# Tuning a minibinder against a DUF4274 domain-containing protein

The target, from a DUF4274 domain-containing protein of the Terrabacteria group: MVYNDLRSKLNEYNWDDGFEIPKQILAAPSCDLALALEIFYLSDGYAFLDDSTKTTDLKEWRKFITVLYDDILNNKFPKTSTAFEIPLSQVQKYKLQKKGISKIFLTDL

The starting design, a 74-residue minibinder: MEEVRRLLRIILAISTDEDVRRQIRFVLKMAPGFPLLDMIRALKRTYDEASDPEVRRRIGRAIELVEEEFRRRQ

Computed backbone of the complex, before any changes:
Amino acid sequence: MVYNDLRSKLNEYNWDDGFEIPKQILAAPSCDLALALEIFYLSDGYAFLDDSTKTTDLKEWRKFITVLYDDILNNKFPKTSTAFEIPLSQVQKYKLQKKGISKIFLTDL
Amino acid sequence: MEEVRRLLRIILAISTDEDVRRQIRFVLKMAPGFPLLDMIRALKRTYDEASDPEVRRRIGRAIELVEEEFRRRQ
């Protein structure tokens, strides 16, 4: 599946249908770091990074987002020429940096 | 939802705050099937950080429109 097919799949995806389509996109060989970060932030990744408590009962989301977080952190997605603008303010980025969040989540591509 | 997107584009046209602009660009990328509650949350975070009263009023209006659409779909 080529990159444009993954983009189309994400754009048409109904997020009420769980995480199977995002998982398929993330597993495809053409999924790059920019697309993985976009999916991460579309899946409420800021809430994951900023969460100081782990009391949420959203178990499917937490399993999905934790795996994606770890995969990004461990460089499983190739960096390409694809651009992605981190959807965080400078204040949010600073606060996350102070918490020890890796720059891979905070740096525009 | 077209009215919401139109309003967000106006916000991009008038805002000089790059932090606000990048967050609004991201909300505009959310597909029609995206959960409205997540869109509302993103807009509220942007509202809290915006300092320009004109920008804040328009973000507030966008939030109201998405909240109305969310209630309508219940």

The site has a hydrophobic patch formed by target residues Y41, L42, F84 and P87, where F26 from the binder's second helix sits. The binder loop after that helix lies against target W15, and the third helix reaches target D44, Y46 and S89. Much of the site is acidic, with target E38, D44, E85 and D108 each meeting an arginine or lysine of the binder.

All structures and outcomes here are computed rather than measured, with binding judged by how a structure prediction model rates each variant's interface. Each round makes a change to the template, the best design so far, and is compared with it.

## Round 1: R45I

R45I comes out behind in the prediction. In the binder's third helix, R45 rests against target Y46, and isoleucine does the same, while binder Q23 gains a hydrogen bond to target Q92. These contacts do not explain the setback, and the template keeps its arginine.

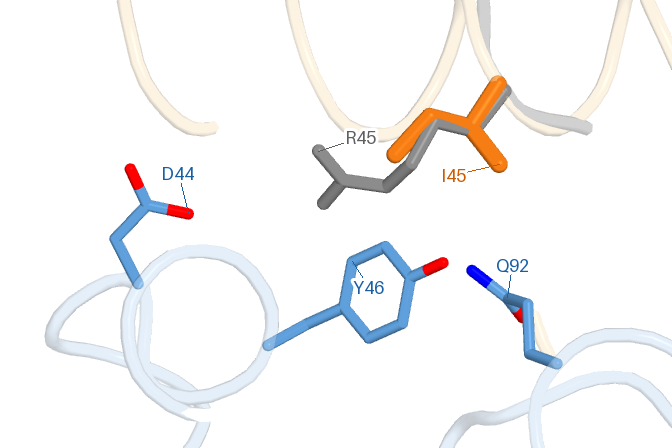
R45I near target D44, Y46 and Q92, with the old side chain in gray, the new one in orange and target residues in blue. Here and below, any dashes link polar atoms that lie close in one sampled model; the description keeps to bonds found in a majority of the models.

## Round 2: F34N

The predicted effect of F34N is positive. Phenylalanine in the binder's loop lies against target W15 and L42. Asparagine still touches W15 and adds hydrogen bonds to it and to the backbone of L42. A small amide can apparently use polar groups that a phenyl ring cannot, even among hydrophobic residues. N34 joins the template.

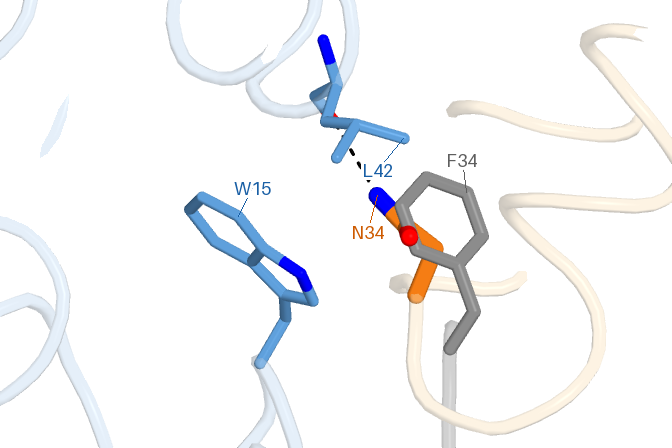
F34N beside target W15 and L42.

## Round 3: D19S

D19S falls far behind in the prediction. D19, in the binder's second helix, sits against target S89 and hydrogen-bonds to the backbone of target Q90. With serine, the model cannot place the binder reliably, so there are no new contacts to interpret. The shorter, neutral side chain may be a poor substitute for a carboxylate accepting a backbone hydrogen bond.

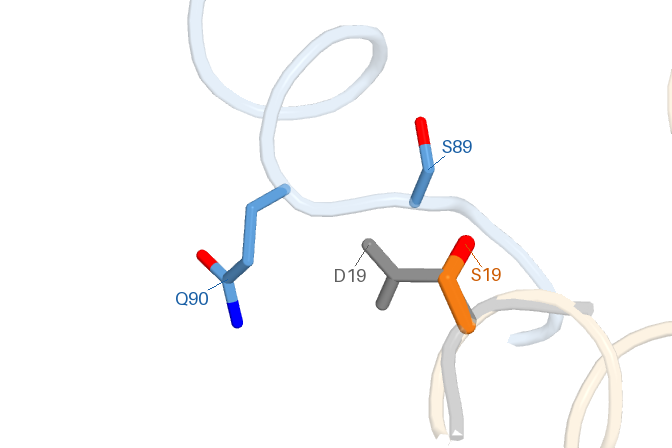
D19S with target S89 and Q90.

## Round 4: K29N

For K29N, the predicted effect is strongly negative. Lysine in the second helix forms a salt bridge with target E38, whereas asparagine finds no lasting partner. Binder N34 also loses its hydrogen bond to the target L42 backbone, and binder D38 its packing against target D44. Removing the lysine's charge and reach seems to loosen neighboring parts of the interface too.

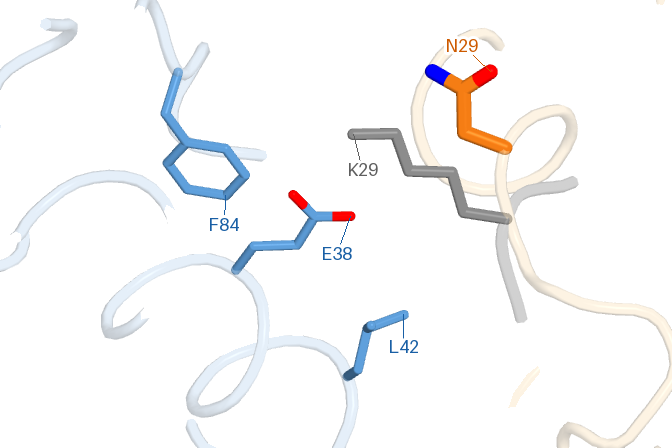
K29N near target E38, L42 and F84.

## Round 5: R25H

With R25H, the design comes out behind in the prediction. Binder R25, also in the second helix, makes a salt bridge with target E85, while histidine holds no consistent contact. Being shorter and mostly uncharged at neutral pH, it is probably less suited to this acidic partner.

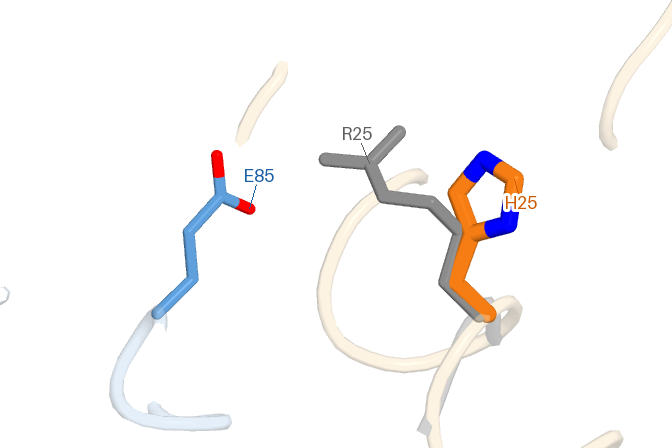
R25H and target E85.

## Round 6: P32R

P32R comes out ahead in the prediction. Proline at the end of the second helix has no stable contact with the target, and arginine only grazes target N11. So light a touch hardly explains the gain, though a freer backbone or added positive charge near an acidic site could contribute. The template now carries F34N + P32R.

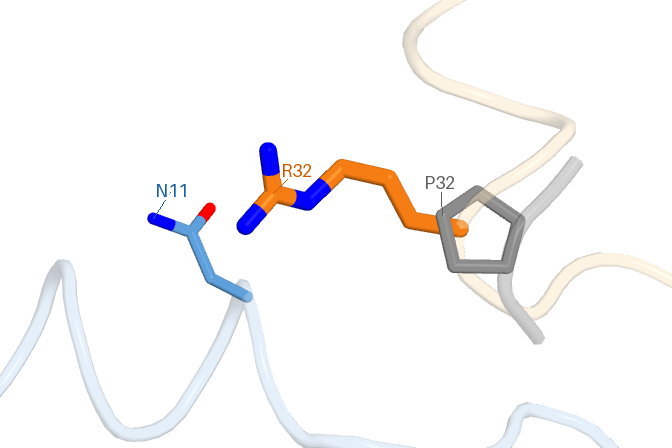
P32R next to target N11.

## Round 7: P35M

P35M has a negative predicted effect. The loop proline leans on target W15, and methionine reaches both W15 and target L42. However, binder G33 loses its backbone-to-backbone hydrogen bond with W15, and binder N34 loses both its hydrogen bond and its packing with that residue. Proline's rigidity likely holds the loop in a shape that lets its neighbors engage.

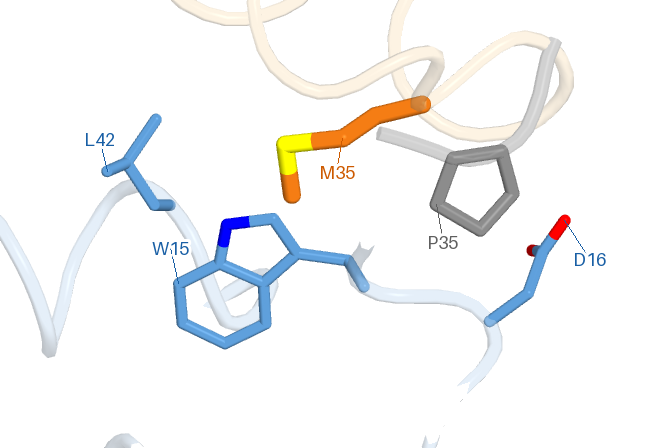
P35M among target W15, D16 and L42.

## Round 8: Q23F

The prediction puts Q23F far behind the template. Glutamine in the second helix only brushes target P87, S89 and Q92. Phenylalanine settles against target P87, L88 and S89, but binder N34 loses its hydrogen bond to the target L42 backbone. The bulky ring may shift the binder, gaining local packing at the expense of the fit elsewhere.

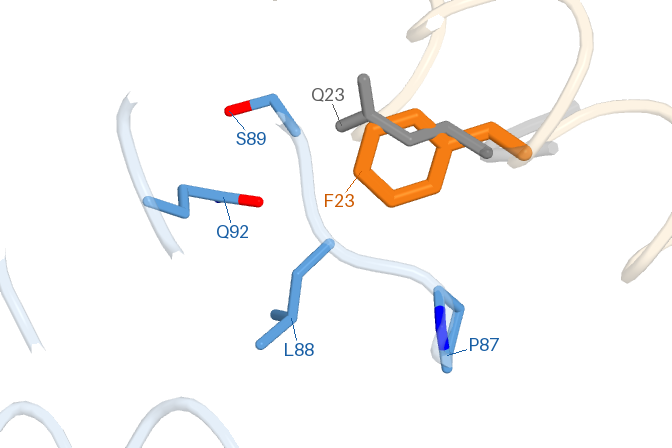
Q23F alongside target P87, L88, S89 and Q92.

## Round 9: F26W

The predicted effect of F26W is strongly negative. Tryptophan contacts the same target residues as phenylalanine, Y41, L42, F84 and P87, and binder R22 even gains a salt bridge with target E85. The contacts alone do not account for the drop. One possibility is that the larger ring fits the hydrophobic patch less well.

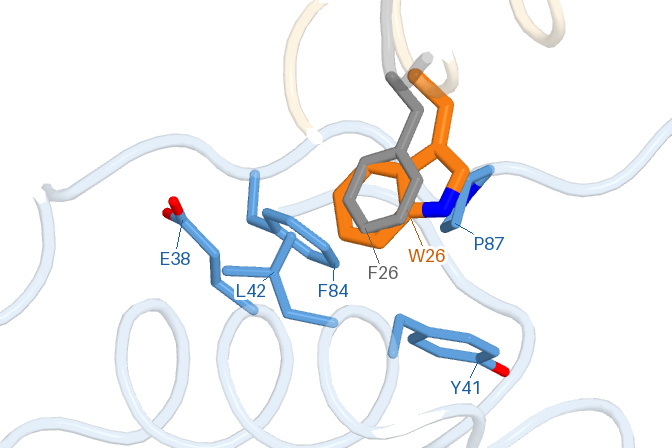
F26W with target E38, Y41, L42, F84 and P87.

## Round 10: N34R

N34R lands far behind in the prediction. Arginine lies against target W15 and L42 but lacks asparagine's hydrogen bonds to them, and the backbone bond between binder G33 and target W15 disappears too. Polarity alone seems insufficient in this loop position, where the length and geometry of the side chain probably matter.

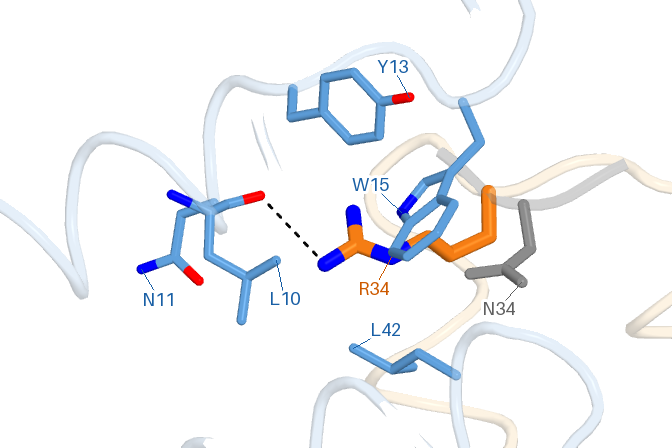
N34R near target L10, N11, Y13, W15 and L42.

## Round 11: F26M

F26M has a large negative effect in the prediction. Where phenylalanine nestles against target Y41, L42, F84 and P87, methionine leaves the model unsure how the binder sits at all. With both a flexible chain and a larger ring faring badly, the patch appears to favor phenylalanine's particular size and flat shape.

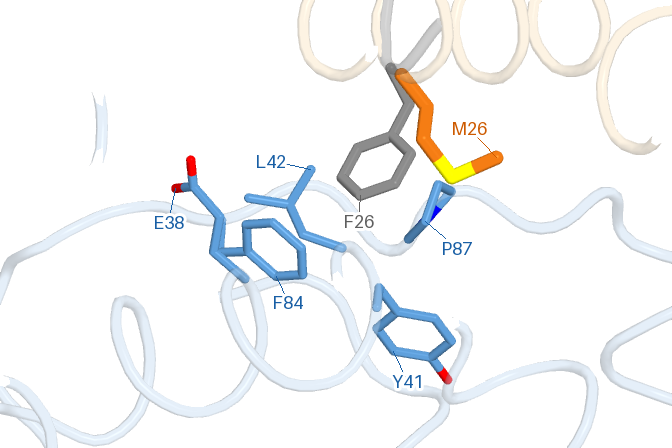
F26M laid onto the template's pose, with target E38, Y41, L42, F84 and P87.

## Round 12: N34F

N34F, which restores the starting residue, comes out far behind in the prediction. Phenylalanine again rests on target W15 and L42, but asparagine's hydrogen bonds are gone, as is the backbone bond from binder G33 to target W15. This mirrors N34R and supports the idea that a compact amide seats the loop, now with R32 present in the binder.

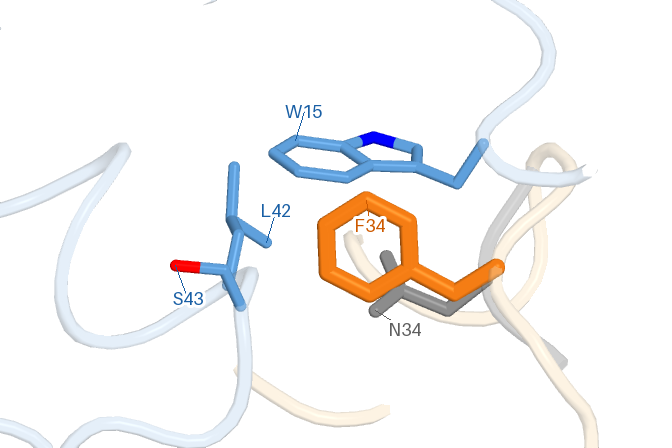
N34F beside target W15, L42 and S43.

## Round 13: E49N

For E49N, the predicted effect is negative. Glutamate in the third helix hydrogen-bonds to target S89, while the shorter asparagine makes only glancing contact with target S89 and Q92. Binder R45 gains a salt bridge with target D44, apparently too little to make up for the lost reach.

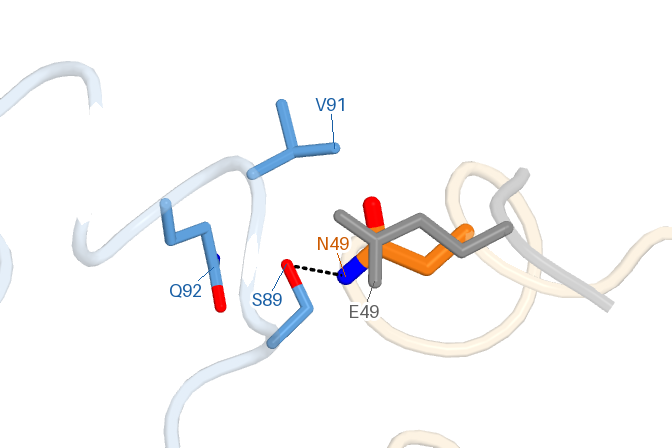
E49N near target S89, V91 and Q92.

## Round 14: D38V

The prediction puts D38V ahead. Aspartate in the binder's third helix places a negative charge close to target D44. Valine packs against that residue without the charge, and binder R22 gains a salt bridge with target E85. Relief of repulsion is the likely benefit. The template becomes F34N + P32R + D38V.

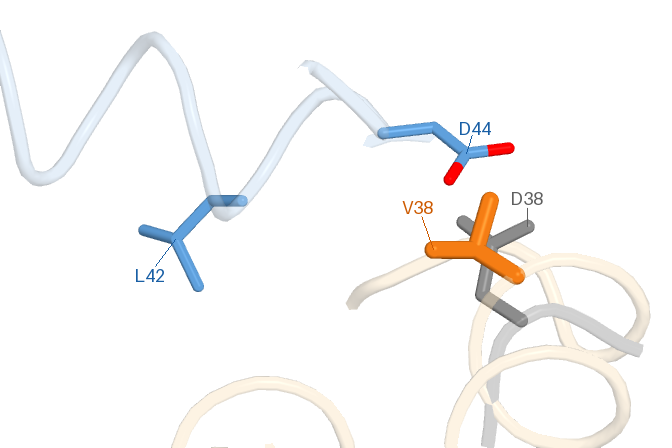
D38V with target L42 and D44.

## Round 15: V38P

V38P comes out about level in the prediction. Proline contacts target D44 as valine does, and binder K29 adds packing against target E38. That such different uncharged residues perform alike suggests that losing the acid matters more than the exact shape of its replacement. The template keeps valine.

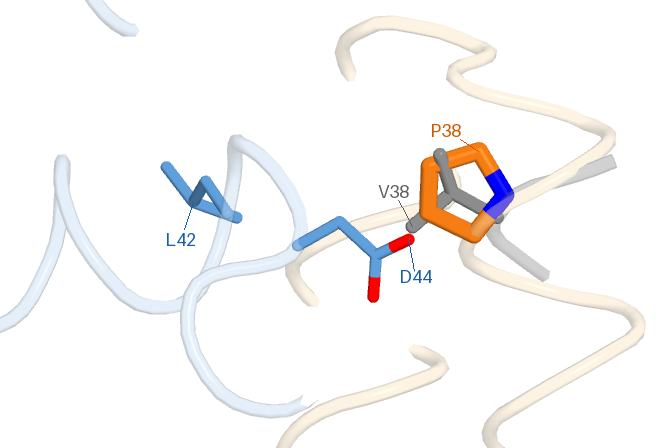
V38P next to target L42 and D44.

## Round 16: R22K

The predicted effect of R22K is negative. From the second helix, arginine forms salt bridges with target E85 and D108 and hydrogen-bonds to the backbone of target I86. Lysine still touches E85 and bonds to the target L88 backbone instead, but makes neither salt bridge. Both sit near the like charge of target K93. Arginine's broad guanidinium group seems able to span partners that a single amine cannot.

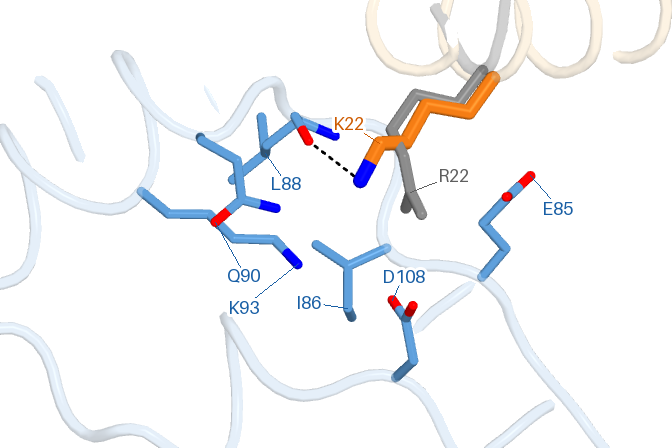
R22K among target E85, I86, L88, Q90, K93 and D108.

## Round 17: K29F

K29F comes out behind in the prediction. Phenylalanine trades the salt bridge with target E38 for packing against target E38 and L42, and binder M30 also comes to rest on L42. That packing may explain why the loss is milder than with asparagine, though the templates differ. Lysine stays.

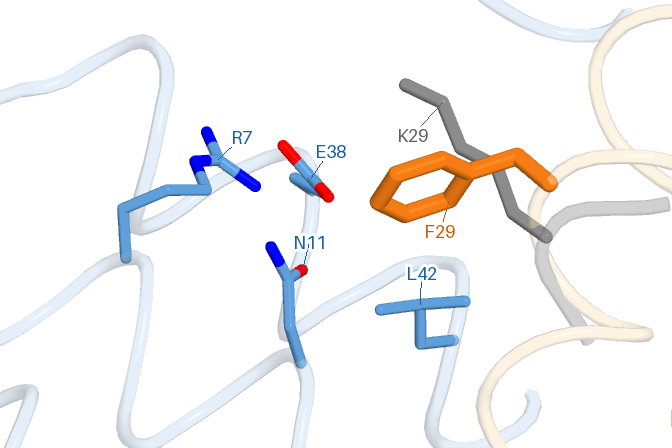
K29F near target R7, N11, E38 and L42.

## The final design

The best design carries P32R + F34N + D38V. It comes out far ahead of the start in the prediction, with a confidently modelled interface in which binder R32 hydrogen-bonds to target N11.

Its sequence: MEEVRRLLRIILAISTDEDVRRQIRFVLKMARGNPLLVMIRALKRTYDEASDPEVRRRIGRAIELVEEEFRRRQ

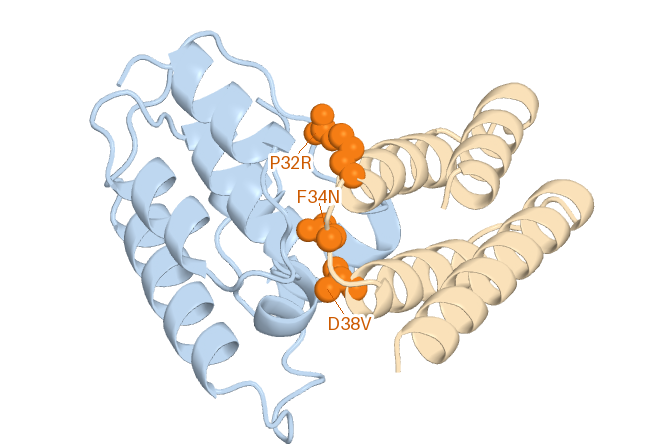
The final complex, with the target in pale blue, the binder in pale orange and the side chains from P32R + F34N + D38V as orange spheres.

## What this target wants from a binder

In the binder's second helix, the predictions favor phenylalanine at 26 against target Y41, L42, F84 and P87, and aspartate at 19 for the target Q90 backbone. Around them they favor long, positive side chains: arginine at 22 for target E85 and D108, arginine at 25 for E85, and lysine at 29 for target E38. Arginine is also preferred to proline at 32.

In the binder's loop, they favor asparagine at 34, hydrogen-bonding to target W15 and the L42 backbone, followed by proline at 35. In the third helix, they favor an uncharged residue such as valine or proline at 38 opposite target D44, arginine over isoleucine at 45, and glutamate at 49 to reach target S89.

The predictions argue against an acid at binder position 38, against shortening side chains that make salt bridges or hydrogen bonds, and against bulky replacements at binder positions 23, 26 and 34. Extra hydrophobic contact is not expected to help here when it costs a salt bridge or the loop's hydrogen bonds.